Mutating a nanobody against a Propionibacteriales toxin

The target, a toxin or one domain of it: MFGSGVDPAGPTSYLGLVTEDPIVAPSALKHGLDEPEILHAYRNPVRIWHLGDGFTMIVGPNQSAIFLEIGYVDGDHVHVIVHAMRAREKFLR

The starting nanobody: DVQLQASGGGSVQAGGSLRLSCVASQNLSPDTVLGWYRQVPGSQRERVALIVGDRTIYAGSVEGRFTISRDNAKNSIYLQMNNLKPEDSAVYYCRAINFPGYWGQGTQVTVSS

Here is the predicted structure of the unmutated complex.
């Protein structure tokens, strides 16, 4: 089970050495979210879980303040968003 | 809970080639992000290559030498490794990258000078 997320200091702090815009993988679109709302949540995390082996889960709002869970993996200089959906209750506690 | 089984490792002299294979226990969606990782004992697993739809992403240390590919009909991904170097020696793992990944058994690659 996931532990509590880490509140980010700001958008640039969680990006680290990433130099490119994220890639939204087709798997991230399977729950019907559009890319702009996924990217809004990705860029505005309120909680972050570093799950190891380069995988990160975040929770952040879309443009309508609906919380989304966004999962991504590290690429070389880019994040690959592989998972996106409305945040499930286990990520909101 | 798809498990992936890597195979095709072995011993080879530097400059040689190997082709690794990975077969999924169940059918994978064509949209699944797939990857190869490797691990030297005592270190964290490092990303070697990802395939994301039609795009591929490689670690800088292997770019130009390694090629990831997929065959959706066979539920498989491959890693062609050319011009192998001793620093490529590791246990290689394949992974279907979803929200939380599961690791299967890896395959040992040993490159001698």
């Amino acid at each position: 089970m996931f532990g509590s997320g880490v509140d980010p200091a700001g958008p640039t702090s969680y990006l680290g050495l990433v130099t490119e815009d994220p890639i939204v993988a087709p798997s991230a679109l399977k729950h019907g979210l559009d890319e702009p709302e996924i990217l809004h949540a990705y860029r505005n995390p309120v909680r972050i879980w570093h799950l190891g082996d380069g995988f990160t889960m975040i929770v952040g709002p879309n443009q309508s303040a609906i919380f989304l869970e966004i999962g991504y993996v590290d690429g070389d200089h880019v994040h690959v968003i592989v998972h996106a959906m409305r945040a499930r209750e286990k990520f909101l506690r | 809970d798809v498990q992936l089984q890597a195979s095709g490792g072995g011993s080879v002299q530097a400059g040689g080639s190997l082709r690794l294979s990975c077969v999924a226990s169940q059918n994978l969606s064509p949209d699944t992000v797939l990857g190869w990782y490797r691990q030297v004992p005592g270190s964290q697993r490092e990303r070697v290559a990802l395939i994301v739809g039609d795009r591929t992403i490689y670690a800088g240390s292997v770019e130009g030498r390694f090629t990831i590919s997929r065959d959706n009909a066979k539920n498989s991904i491959y890693l062609q490794m050319n011009n192998l170097k001793p620093e490529d020696s590791a246990v290689y793992y394949c992974r279907a990258i979803n929200f939380p990944g599961y690791w299967g058994q890896g395959t040992q690659v040993t490159v001698s000078s």

The site spans target strands bearing F55, M57, V73, V80, V82 and H83, a helix at P26 and S27, and loops holding I23, A25, D53, G75 and D76. All three binder CDRs reach it, as do framework residues R45, R47 and W103.

Every structure and binding outcome here is computed, not measured. Numbering runs sequentially along each chain, without an antibody scheme. Mutations always name binder residues, and each mutant is compared with the baseline, the best design so far.

Q: D54 in CDR2 makes no lasting contact with the target. Is D54->G predicted to bind more weakly than the baseline, or more strongly?

A: More weakly, and the mutant has no reliable pose. Contacts do not explain this, though glycine may make the loop too flexible.

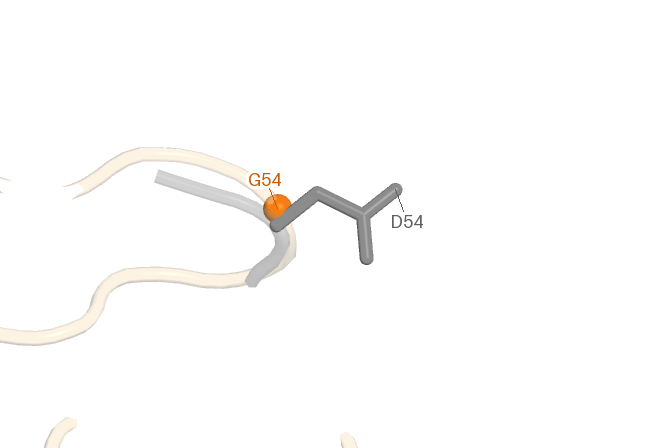
D54->G, with no target residue near enough to draw; close-ups show old side chains gray, new ones orange and target residues blue. Throughout, dashed lines are the polar contacts of just the one model drawn; the text follows the consensus of the predictions, so the two can differ.

Q: D31 rests on target P26, L50 grazes target V73, D74 and V80, and Y58 brushes target D76. In brief, what is the predicted effect of D31->E + L50->I + Y58->S?

A: A large decline, with no dependable pose. Two changes are conservative and the third removes an aromatic ring, but their effects cannot be separated.

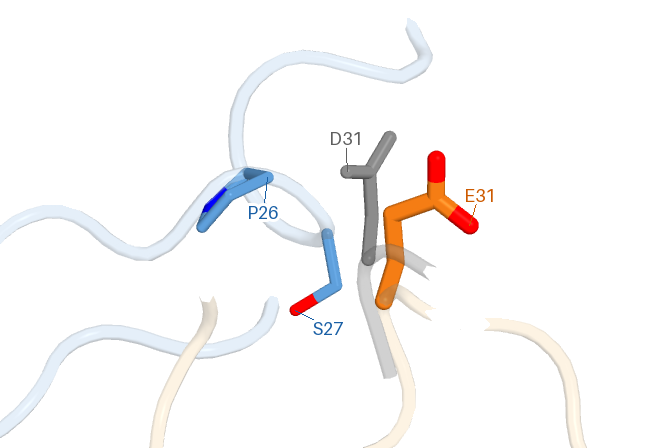
D31->E beside target P26 and S27.

Q: V52 sits against target A25 and V80, I57 lies on target G75, and N98 has no stable partner. Does V52->S + I57->F + N98->D weaken or strengthen the modelled grip?

A: It weakens it greatly, leaving the placement uncertain. Serine may serve the nonpolar patch poorly, or phenylalanine may crowd the target loop.

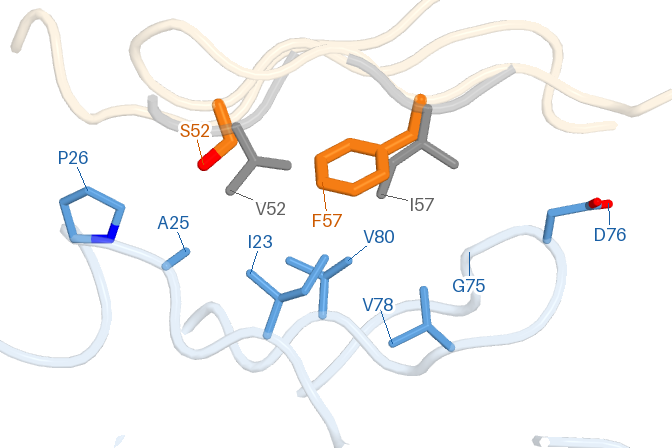
I57->F + V52->S on the baseline pose, near target A25, G75 and V80.

Q: F99 in CDR3 nestles against target F55, M57 and H83. Should we expect F99->L to bind more weakly or more strongly?

A: Probably neither; the two are roughly equal, and the baseline stays. The binder adopts a different pose, however, in which L99 has no lasting contact. The tie therefore does not show that leucine can fill the same spot.

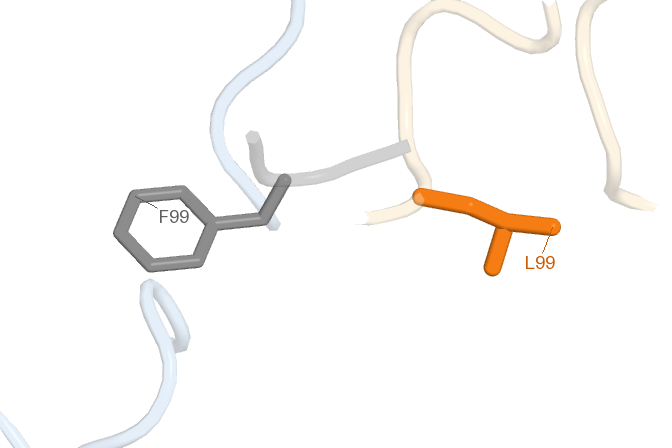
F99->L, with the old binder laid onto the new pose and no target residue near enough to draw.

Q: V52 covers target A25 and V80. What does V52->R alone do to predicted binding?

A: It causes a steep decline, and no convincing pose emerges. A long, charged side chain probably fits badly against these small nonpolar residues.

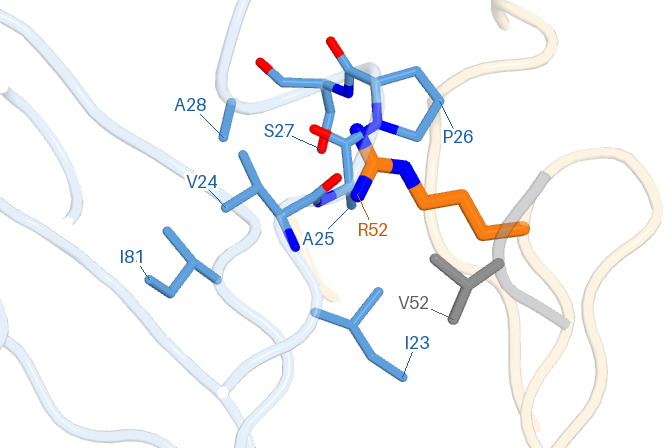
V52->R on the baseline pose, near target I23, A25 and P26.

Q: L50 skims target V73, D74 and V80, Y58 skims target D76, and F99 meets target F55, M57 and H83. Does L50->G + Y58->R + F99->L loosen or tighten the predicted hold?

A: It loosens it sharply, with no trustworthy pose. F99->L alone was neutral, which casts suspicion on the CDR2 changes. Any attraction between arginine and target D76 is evidently not enough.

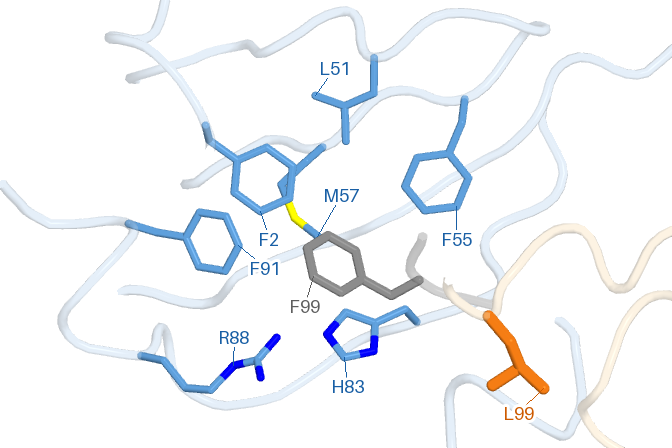
F99->L on the baseline pose, near target F55, M57 and H83.

Q: D31 contacts target P26, R95 lightly touches target D53 and F55, and F99 lies against target F55, M57 and H83. Is D31->H + R95->S + F99->Y expected to be weaker or stronger?

A: Much weaker, and its pose is unresolved. Losing a positive charge near target D53 could hurt, as could adding a hydroxyl to a largely nonpolar patch. Neither is tested alone.

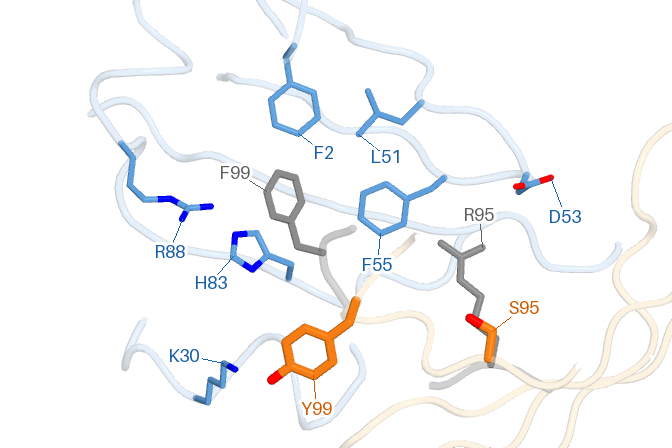
F99->Y + R95->S on the baseline pose, near target D53, F55 and H83.

Q: V52 meets target A25 and V80, R55 leans on target I23, and N98 holds no regular contact. What is the computed consequence of V52->L + R55->I + N98->F?

A: A large decline, without a credible pose. Leucine keeps position 52 nonpolar, so size or shape may also matter there, although the other mutations could be responsible.

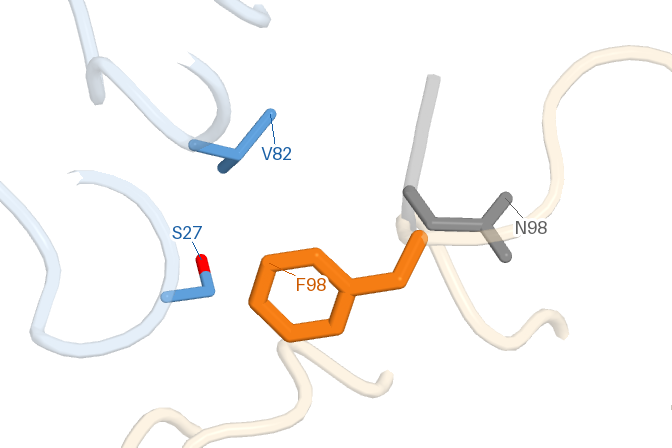
N98->F on the baseline pose, near target S27 and V82.

Q: T32 and D54 have no lasting target partners, while V52 touches target A25 and V80. Does T32->V + V52->A + D54->G weaken or strengthen the predicted grip?

A: It weakens it greatly, and the docking is uncertain. D54->G was already unfavorable alone, and alanine may add to the cost by leaving a gap at 52.

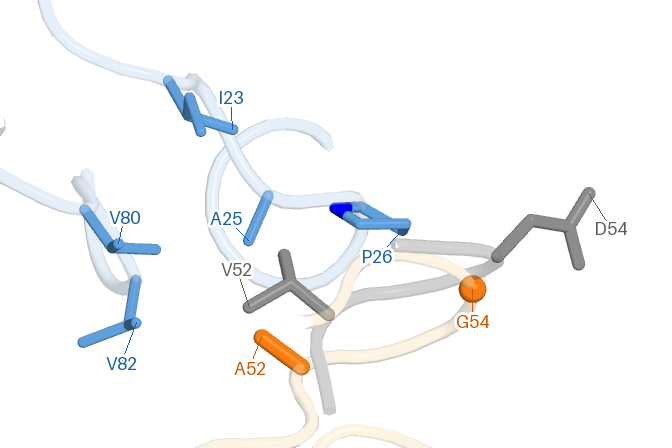
V52->A + D54->G near target A25, P26 and V80.

Q: L50 grazes target V73, D74 and V80, R55 rests on target I23, and F99 covers target F55, M57 and H83. Would L50->I + R55->G + F99->L be modelled as weaker or stronger?

A: Far weaker, with no settled pose. The CDR2 changes are again the likelier cause: glycine removes the side chain that met target I23, and isoleucine alters the branching at 50.

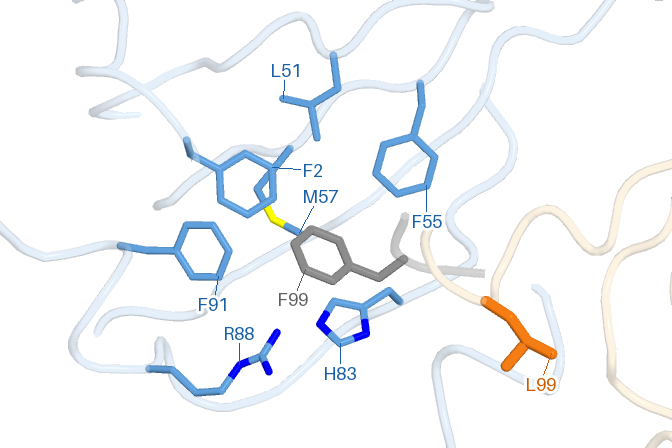
F99->L on the baseline pose, beside target L51, F55 and M57.

Q: D31 lies on target P26, V33 presses on target V82, and Y58 just reaches target D76. What change in binding is predicted for D31->N + V33->F + Y58->K?

A: A large decline, and the binder cannot be placed reliably. Phenylalanine may be too bulky for the valine-to-valine contact, though it is not isolated here.

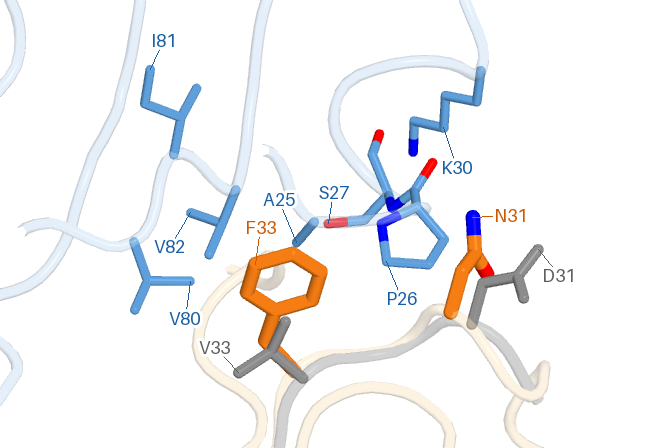
V33->F + D31->N on the baseline pose, near target P26, S27 and V82.

Q: N98 in CDR3 makes no sustained contact. Does N98->Y weaken or strengthen the computed grip?

A: It strengthens it, and this mutant becomes the baseline. Y98 gains no firm contact itself, but binder R95 now hydrogen-bonds to the backbone of target D53. The benefit may be indirect, through the way CDR3 sits.

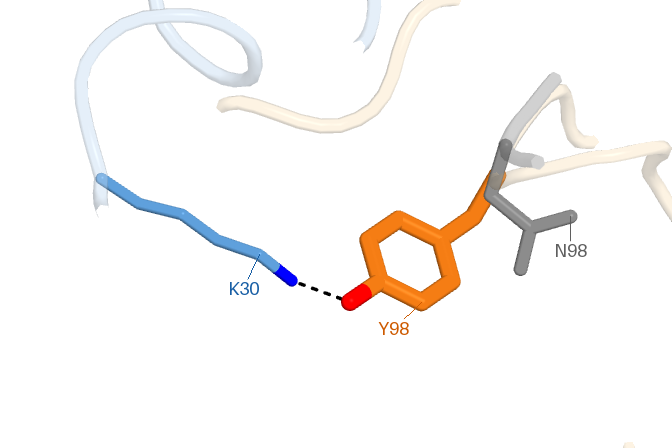
N98->Y near target K30.

Q: V33 contacts target V82, L50 skims target V73, D74 and V80, and Y58 brushes target D76. Is V33->A + L50->Q + Y58->D predicted to be weaker or stronger?

A: Much weaker, with no dependable pose. Each change offers a possible reason: less nonpolar contact at 33, a polar group at 50, and a negative charge near target D76.

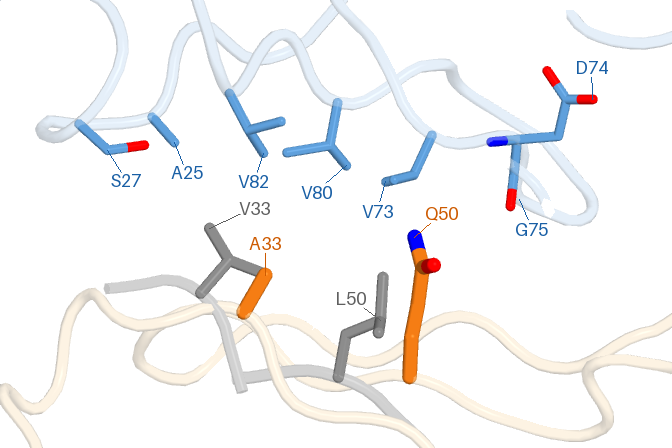
L50->Q + V33->A near target V73, V80 and V82.

Q: T32 and L34 in CDR1 and G101 in CDR3 all lack lasting target contacts. What is the predicted effect of T32->V + L34->A + G101->S?

A: A large improvement, and all three are carried forward. The new residues also make no lasting contacts, but binder F99 now reaches target L51. The loops may be better positioned, although the contacts explain little and no single mutation can be credited.

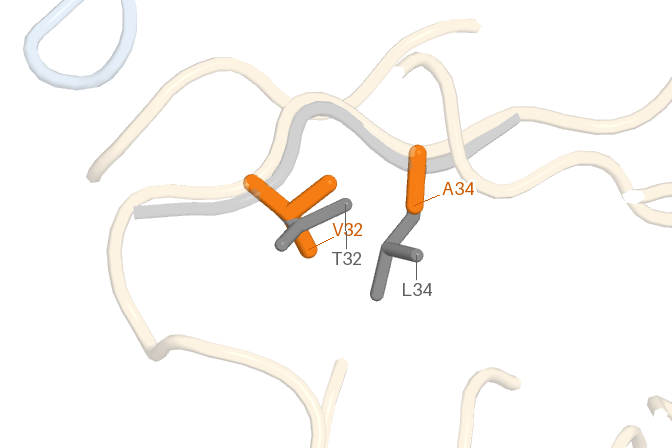
T32->V + L34->A, with no target residue near enough to draw.

Q: Y58 grazes target D76, Y98 grazes target F55, and F99 now contacts target L51, F55, M57, H83 and F91. Does Y58->F + Y98->G + F99->V loosen or tighten the modelled hold?

A: It tightens it, and these three join the baseline. F58 still brushes target D76, while G98 lightly touches target F55 and V82. V99 keeps target F55, M57 and H83 but gives up L51 and F91. Binder D31 gains a backbone-to-backbone hydrogen bond with target S27. A slimmer CDR3 may let the binder settle more snugly, and neither of its aromatic rings appears essential.

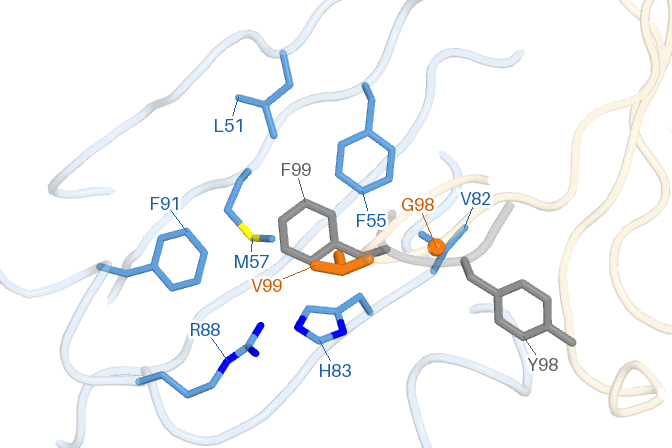
F99->V + Y98->G near target F55, M57, V82 and H83.

Q: F58 skims target D76, I97 sits against target F55, V73 and V82, and S101 just reaches target F55. Should we expect F58->W + I97->L + S101->N to bind more weakly or more strongly?

A: Far more weakly. L97 keeps target V73 and V82 but loses F55, which N101 now contacts, and W58 still only grazes target D76. Binder E63 no longer sits near the like-charged target D76, yet that does not rescue the mutant. Isoleucine's shape may suit position 97 better, though the three changes are confounded.

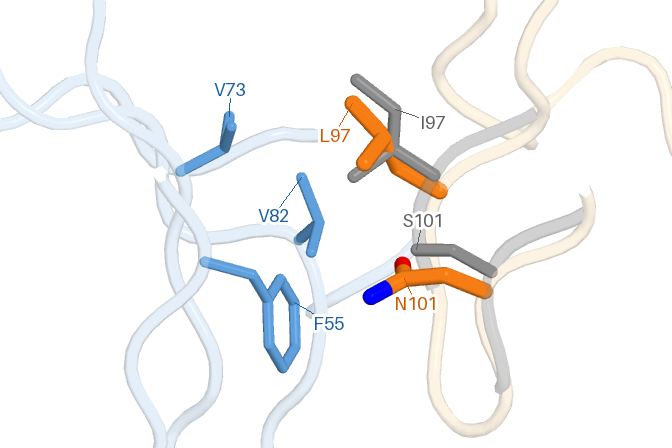
I97->L + S101->N near target F55, V73 and V82.

Q: L50 lightly touches target V73, D74, G75 and V80. What is the computed consequence of L50->N?

A: A large decline. The binder shifts to another pose, with N50 against target I23. Leucine may support the original arrangement despite its light contacts, and since both isoleucine-containing mutants also fared poorly, its shape may matter along with its nonpolar character.

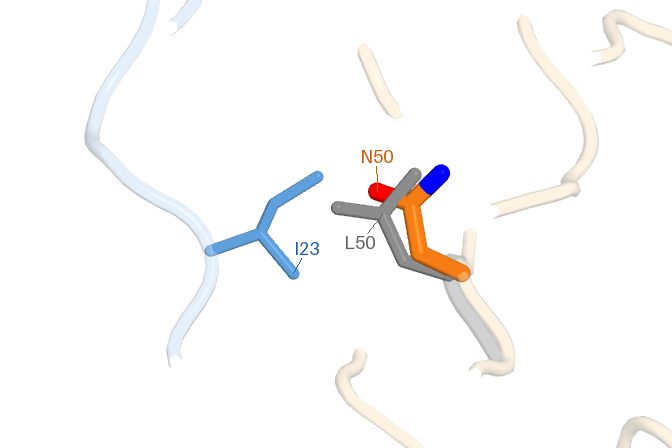
L50->N near target I23, with the old binder laid onto the new pose.

The best design overall carries T32->V + L34->A + Y58->F + N98->G + F99->V + G101->S. It is predicted to bind far better than the start, with a confidently modelled interface.

Its sequence: DVQLQASGGGSVQAGGSLRLSCVASQNLSPDVVAGWYRQVPGSQRERVALIVGDRTIFAGSVEGRFTISRDNAKNSIYLQMNNLKPEDSAVYYCRAIGVPSYWGQGTQVTVSS

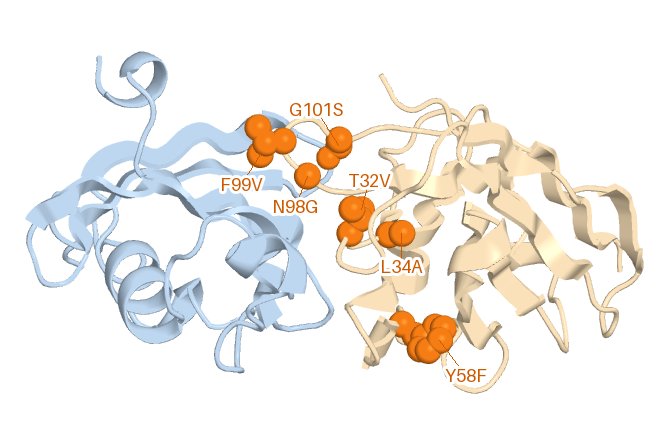
The final complex, with the target pale blue, the binder pale orange and side chains that differ from the start as orange spheres.

For this target, the predictions favor compact, branched nonpolar side chains at the core of the interface. Binder V33 meets target V82, V52 covers target A25 and V80, I97 spans target F55, V73 and V82, and V99 contacts target F55, M57 and H83. Binder I57 lies along target G75 and D76, and R55 rests on target I23.

Polar contacts complete the favored design. Binder R45 forms a salt bridge with target D53, against which W103 also lies. Hydrogen bonds to the target backbone come from binder R95 at D53, R47 at D74 and G75, and the backbone of D31 at S27. R45, R47 and W103 are never mutated, so their importance is inferred from the structure.

The predictions argue against arginine at binder position 52, asparagine at 50 and glycine at 54, each tested alone. Every other replacement at 50 or 52 also falls in a poorer mutant, as do charged residues, serine and tryptophan at 58, though always alongside other changes. They favor keeping L50, V52 and D54, using phenylalanine or tyrosine at 58, and seeking gains at loop positions with little direct contact, such as 32, 34, 98 and 101.